# Side-chain swaps in a nanobody against a Photobacterium damselae protein

The target is a substrate binding domain-containing protein from Photobacterium damselae.

Target sequence: MNWSHHPKFLAQYPEVKVEIELENRMVDINSENIDLGIRIGRPVDSGLHARMLLPNQTWLCASPTYLANSEPLNSPHDLENHNCLLLNNDRQKVYWYFNNGKQCLRVSVAGNITSKGGTPLVEAAIAHGGVVLMSNWMMVDLVKEGKLIRCLPNWHSSLHEGSSGEIYAVYSGSKFPRPALRAFIDFLVAEINNIDLSL

Starting nanobody, numbered sequentially rather than by an antibody scheme: DVQLVESGGGLVQAGGSLGLSCAASGTIYRILYAGWYRQAPGKQREMVATSTITGEKDYADSAKGRFTISRDNAKNTVYLQMNSLKPEDTAVYYCNYLIRNADGSNDRYWGQGTQVTVSS

This is the structural model for those sequences.
């Protein structure tokens, strides 16, 4: 999430205090005194309310320089000939998933760069290192600037079989959150709706 | 099918200037990237200057301040203006396009090359 929008909210609502906690674990918002959680994936907890902030799309991208100097990338199977920038881990095999309405494909991908986080992989792609598969909101501005090119745009691509990956705001308590929490959620929704994901 | 044709190469004295052009012919929907590369005898092909569809440009250190890349999207042509030429700029210069097709695929194309020779 782009935290540069935080000051705009506080200027509109000067009596609201915001404390931001970043965690690499599944946070239990009920037991940890958290007003609002931002999570990837549809929540299944019965005690939580959820509002979708960002629909899931992942894009396959590479720099123009990488593409201009590598083998063709015009089908998912072509990825076998490319340096693929991988999210974690210690697994021996990594697969990416593609669907064009006629076919569902699972492609074994490999590469020499692995990271636990997406940001280093996107930076490696900008530096002509290979092909990255990551959430489109991380890359849309880079594609608009021409630093990255969306590849295989007629295929729906994903990091996981069947995963949606939508981003949700989750909160506990009543169906009608407190006015400050509601104002913050409405602000996040408005700022995300201003993101132009069209190319 | 797409064909690239470089022109503008030749012999020039050190300190002189040359303008290269690379015209693409055929069915072209969008040029996502155009680049100039060069290869001197016994050396690897190296990037000289690149330009993306949105006008972002990059130059090799050896070209900065002396060379200028530009594009004319209406003519499907990319240009390289080379000023203050040095003997070490002697090479075959190639243009390289990355083209988006109507079906969303991308294809790369290389020109056949044009010789630039800079005499001392």
């Amino acid at each position: 999430m782009n935290w540069s929008h935080h000051p705009k909210f506080l200027a509109q609502y000067p009596e609201v205090k915001v404390e931001i906690e970043l965690e690499n674990r599944m946070v239990d918002i009920n037991s940890e005194n958290i007003d609002l959680g931002i999570r990837i994936g549809r929540p299944v907890d019965s005690g939580l309310h959820a509002r979708m902030l960002l629909p899931n799309q992942t894009w396959l991208c590479a720099s123009p320089t990488y593409l201009a100097n590598s083998e063709p990338l015009n089908s998912p199977h072509d990825l076998e000939n490319h340096n693929c920038l991988l999210l974690n881990n210690d697994r021996q095999k990594v697969y990416w998933y593609f669907n064009n309405g006629k076919q569902c494909l699972r492609v074994s991908v490999a590469g020499n760069i692995t990271s636990k986080g997406g940001t280093p992989l996107v930076e490696a792609a900008i530096a002509h290192g290979g092909v990255v598969l990551m959430s489109n909101w991380m890359m849309v501005d880079l594609v608009k600037e021409g630093k990255l090119i969306r590849c295989l745009p007629n295929w729906h691509s994903s990091l996981h079989e069947g995963s949606s990956g939508e981003i949700y705001a989750v909160y506990s308590g009543s169906k009608f959150p407190r006015p400050a929490l509601r104002a913050f959620i409405d602000f996040l929704v408005a700022e995300i709706n201003n993101i132009d994901l069209s190319l | 099918d797409v064909q690239l044709v470089e022109s503008g190469g030749g012999l020039v004295q050190a300190g002189g200037s040359l303008g290269l052009s690379c015209a693409a012919s055929g069915t072209i929907y969008r040029i996502l990237y155009a680049g100039w590369y060069r290869q001197a005898p016994g050396k690897q092909r190296e990037m000289v200057a690149t330009s993306t569809i949105t006008g972002e440009k990059d130059y090799a250190d050896s070209a900065k301040g002396r060379f200028t890349i530009s594009r004319d999207n209406a003519k499907n042509t990319v240009y390289l203006q080379m000023n203050s030429l040095k003997p070490e700029d002697t090479a075959v210069y190639y243009c390289n396009y990355l083209i988006r097709n109507a079906d969303g695929s991308n294809d790369r194309y290389w020109g056949q090359g044009t010789q630039v020779t800079v005499s001392s």

All structures here are computed, and every change in binding is a prediction from the modelled interface rather than a measurement.

## Round 1: Ser105

Swapping the nanobody's serine 105 to arginine leaves predicted binding essentially unchanged. This CDR3 residue rests against Asn74 in a target loop, and arginine does the same. The long, charged side chain finds no new partner, so the starting design stays.

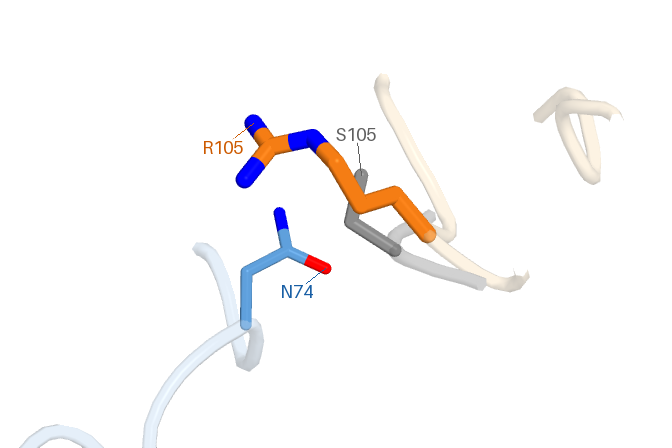
Serine 105 to arginine near the target's Asn74, with the old side chain gray, the new one orange and target residues blue. Here and below, any dashes link polar atoms that lie close in one sampled model; some don't hold up in repeat predictions, and the text doesn't count them.

## Round 2: Thr52

Changing threonine 52 to aspartate in CDR2 brings a predicted loss. Threonine only grazes the target's Pro64 and Gly146, while aspartate sits against Pro64. A proline ring offers no hydrogen bond to a carboxylate, so the charge may be shedding water without compensation. Thr52 stays.

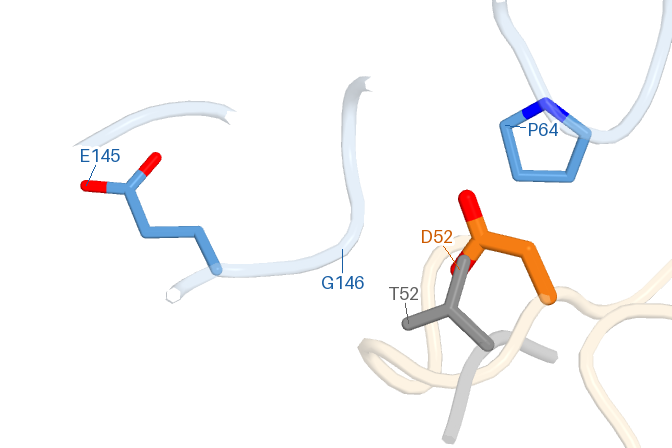
Threonine 52 to aspartate, with the target's Pro64, Glu145 and Gly146.

## Round 3: Asp107

With aspartate 107 to arginine, the predicted loss is large. In CDR3, the aspartate hydrogen-bonds to the target's Asn74, but the arginine variant cannot be placed reliably on the target. Extra length or positive charge could be responsible, and the swap is dropped.

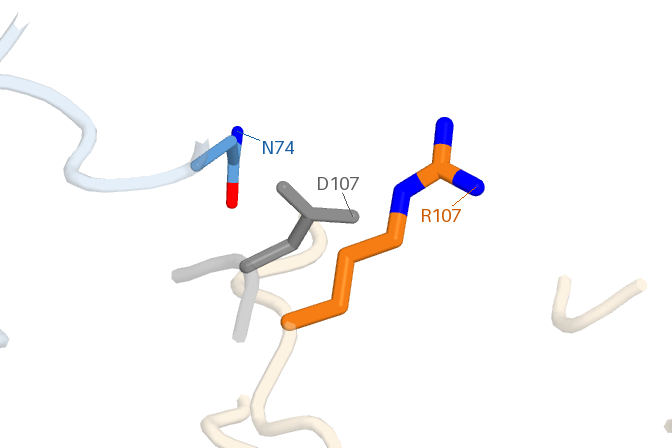
Aspartate 107 to arginine, beside the target's Asn74.

## Round 4: Asp107

Aspartate 107 to glutamate gives a predicted loss. The hydrogen bond to the target's Asn74 disappears and glutamate holds no consistent contact, although the nanobody's Thr52 settles against the target's Pro64. Since the charge is preserved, the added length is the likelier problem. Asp107 remains.

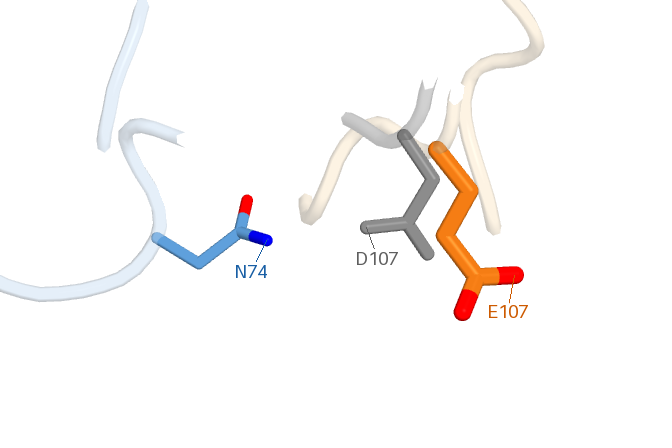
Aspartate 107 to glutamate, beside the target's Asn74.

## Round 5: Arg108

A large predicted loss follows the swap of arginine 108 to tyrosine. This CDR3 arginine lies against the target's Ala68 and hydrogen-bonds to the backbone of Ser70, just past the end of a helix. With tyrosine, no dependable binding arrangement emerges. A rigid, neutral ring is probably a poor substitute for a flexible cation reaching toward backbone oxygens, and it is discarded.

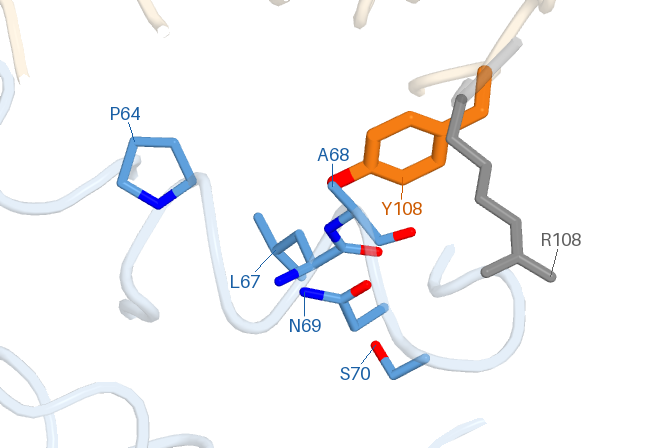
Arginine 108 to tyrosine, with the target's Pro64, Leu67, Ala68, Asn69 and Ser70.

## Round 6: Arg108

Turning arginine 108 to aspartate produces a large predicted loss. Again the modelled complex is too uncertain to read contacts from. Aspartate is short and cannot donate arginine's hydrogen bond to the target's Ser70 backbone. The carbonyl-rich end of a helix also tends to favor positive charge over negative. The starting design is still the best design so far.

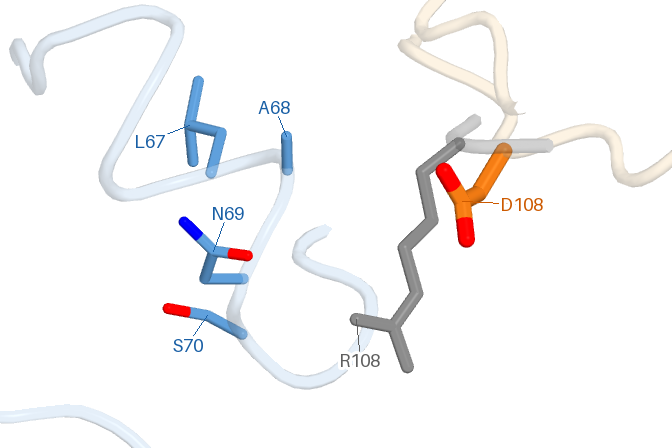
Arginine 108 to aspartate, with the target's Leu67, Ala68, Asn69 and Ser70.

## Round 7: Ser105

Serine 105 to threonine yields a predicted gain. Both residues lean on the target's Asn74, so the contacts alone do not explain it. Threonine keeps the hydroxyl and adds a branching methyl group, which may improve the fit or steady CDR3 in a way that arginine does not. The Thr105 variant becomes the best design so far.

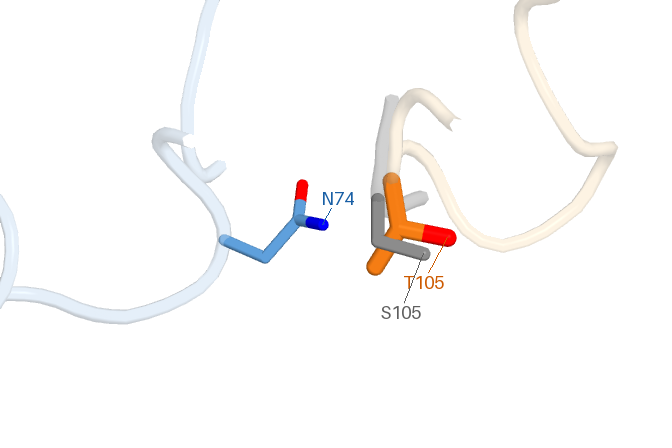
Serine 105 to threonine, next to the target's Asn74.

## Round 8: Tyr33

For tyrosine 33 to leucine, the result is a large predicted loss. The CDR1 tyrosine covers Thr65 and Ala68 on the target helix. Leucine touches both and also Pro64, while the nanobody's Thr52 and framework Tyr37 come to rest against the target's Pro64 and Asn69, respectively.

Touching more residues need not mean fitting better: the broad, flat ring may match this helix face in a way that leucine cannot. Tyr33 is retained.

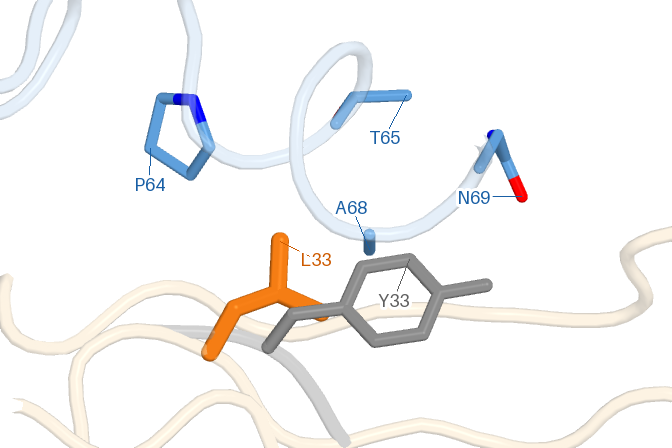
Tyrosine 33 to leucine, with the target's Pro64, Thr65, Ala68 and Asn69.

## Round 9: Arg108

Exchanging arginine 108 to lysine delivers a large predicted gain. In the best design so far, arginine lies against the target's Ala68 and hydrogen-bonds to the backbone of Ala68 and Ser70. Lysine makes the same contacts, leaving the size of the gain unexplained.

Unlike tyrosine and aspartate, both are flexible and positively charged, and lysine's compact tip may simply nestle better among the backbone oxygens. Lys108 is carried forward with Thr105.

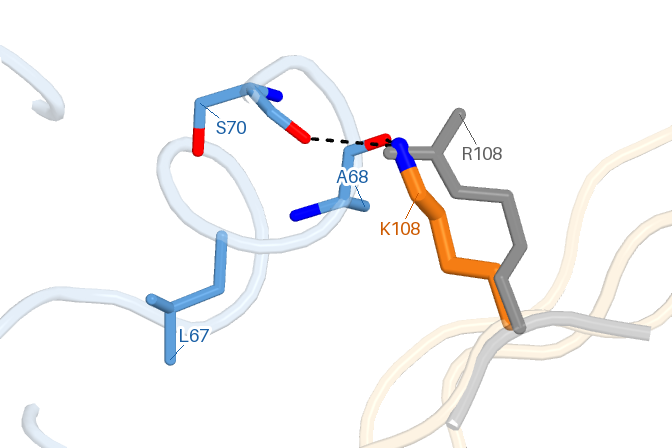
Arginine 108 to lysine, with the target's Leu67, Ala68 and Ser70.

## Round 10: Leu32

Leucine 32 to phenylalanine in CDR1 causes a large predicted loss. Leucine makes a hydrophobic contact with the target's Ile149, which phenylalanine keeps while also reaching Pro64. Meanwhile, CDR3 loosens: Leu98 leaves the target's Ala68, and Asn74 loses both its contact with the nanobody's Thr105 and its hydrogen bond to the Asn106 backbone. The ring seems to crowd the interface at the expense of these contacts, and Leu32 stays.

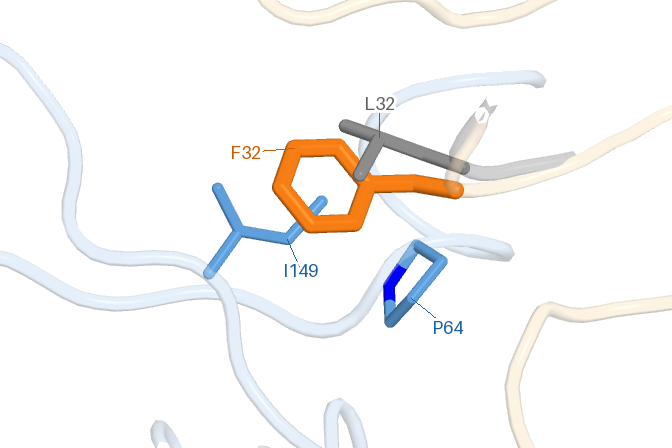
Leucine 32 to phenylalanine, with the target's Pro64 and Ile149.

## Round 11: Leu98

Trimming leucine 98 to alanine leads to a large predicted loss. This CDR3 leucine sits on a nonpolar patch formed by the target's Pro64, Leu67 and Ala68. With only a methyl group left, the nanobody has no trustworthy placement, suggesting that leucine serves as a hydrophobic anchor. The swap is not kept.

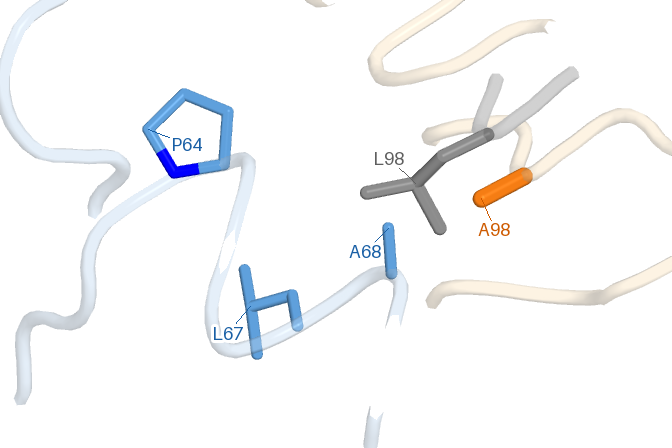
Leucine 98 to alanine, with the target's Pro64, Leu67 and Ala68.

## Round 12: Glu56

The swap of glutamate 56 to tryptophan comes with a large predicted loss. The CDR2 glutamate hydrogen-bonds to the target's His128, whereas tryptophan lies along Glu145, Gly146 and Lys147, and the nanobody changes position.

Its Ile53 and Thr54 lose the target's Gly146, which Thr52 picks up. Its Tyr33 trades the target's Thr65 for Pro64, and its Arg100 meets the target's Pro153. These new contacts apparently cannot repay the lost hydrogen bond and disturbed fit, so Glu56 remains.

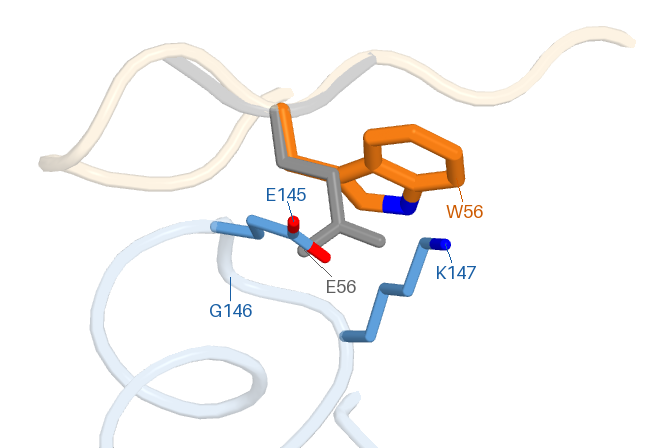
Glutamate 56 to tryptophan near the target's Glu145, Gly146 and Lys147, with the old nanobody superimposed on the new pose.

## Round 13: Thr54

From threonine 54 to serine comes a predicted gain. Either CDR2 residue rests against the target's Gly146 and Lys147, but with serine the nanobody's Tyr33 also reaches the target's Pro64. Removing a methyl group may let the nanobody settle more snugly. Ser54 joins Thr105 and Lys108 in the best design so far.

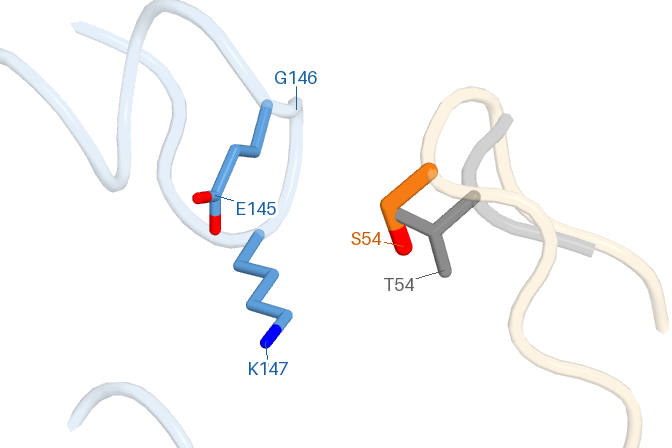
Threonine 54 to serine, with the target's Glu145, Gly146 and Lys147.

## Round 14: Leu32

Leucine 32 to valine makes no real difference to predicted binding. Valine keeps the target's Ile149 and adds Pro64, while the nanobody's Arg100 also meets Ile149. Phenylalanine reached Pro64 too, so its loss more plausibly came from bulk than from that contact. With nothing gained, Leu32 stays.

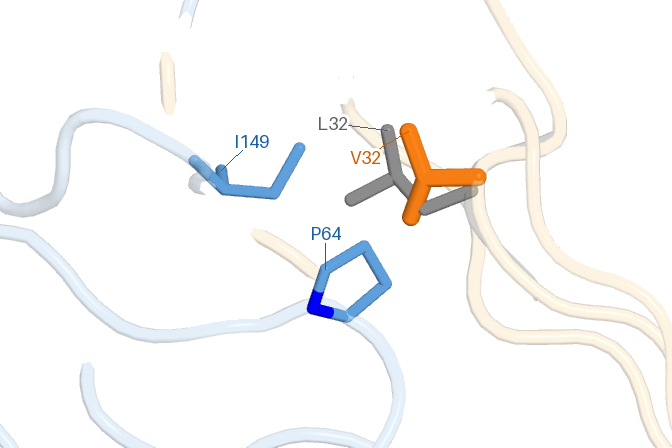
Leucine 32 to valine, with the target's Pro64 and Ile149.

## Round 15: Gly104

Predicted binding holds steady with glycine 104 to alanine. The CDR3 glycine only brushes the target's Pro153, and alanine's methyl group makes firmer contact. There appears to be room for it but little benefit, and Gly104 is kept.

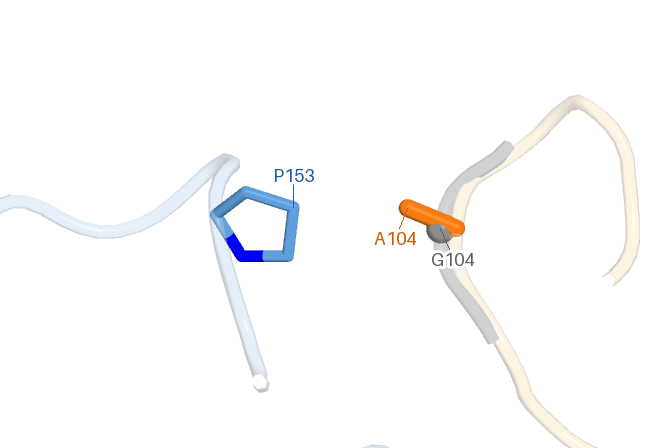
Glycine 104 to alanine, beside the target's Pro153.

## Round 16: Asp107

Aspartate 107 to asparagine is neutral in the prediction. In the best design so far, aspartate only skims the target's Asn74, as does the similarly sized asparagine. The negative charge therefore looks dispensable. The losses with glutamate and arginine point instead to a length limit, though they arose in the starting design, where the hydrogen bond was present. Asp107 remains.

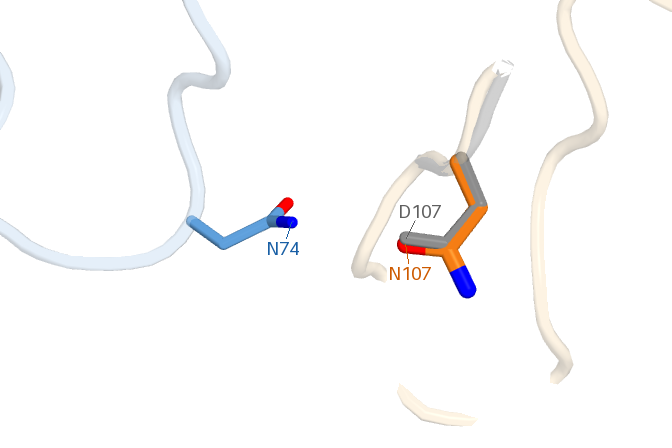
Aspartate 107 to asparagine, beside the target's Asn74.

## The final design

The best design overall carries threonine 54 to serine, serine 105 to threonine and arginine 108 to lysine. It shows a large predicted gain over the start, with a confidently modelled interface.

Final sequence: DVQLVESGGGLVQAGGSLGLSCAASGTIYRILYAGWYRQAPGKQREMVATSTISGEKDYADSAKGRFTISRDNAKNTVYLQMNSLKPEDTAVYYCNYLIRNADGTNDKYWGQGTQVTVSS

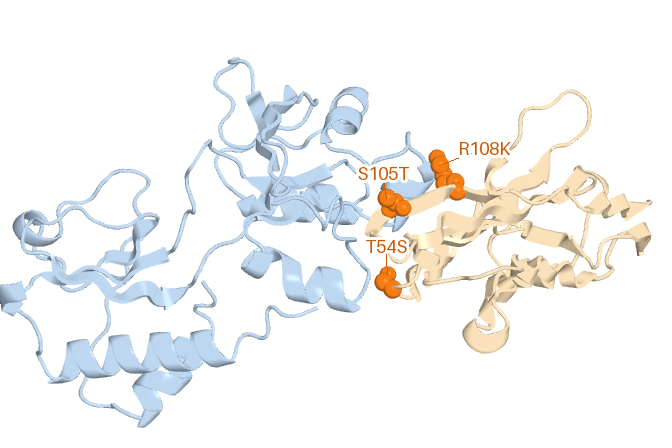
The whole final complex, with the target pale blue, the nanobody pale orange and the side chains that differ from the start as orange spheres.

## What this target wants

The predictions favor covering the target helix from Pro64 to Ala68 with an aromatic side chain at nanobody position 33 and a substantial hydrophobic one at 98. At the helix's end, they favor a flexible cation at 108, lysine over arginine, bonding to the backbone of the target's Ala68 and Ser70.

Nearby, modest side chains fare best in the models: leucine or valine at 32 against the target's Ile149, serine at 54 against Gly146 and Lys147, and threonine at 105 with aspartate or asparagine at 107 near Asn74. Glutamate at 56 supplies a hydrogen bond to the target's His128. The final model also has hydrogen bonds from the nanobody's Arg100 to the target's Arg150 backbone, and from the backbone of its Asp103 and Asn106 to the target's Asn154 and Asn74, respectively, though those nanobody positions were never varied.

The predictions disfavor large rings at 32, 56 and 108, aspartate at 52 or 108, longer side chains at 107, and shrinking 33 or 98. Every predicted gain comes from a conservative swap that keeps its existing target partners.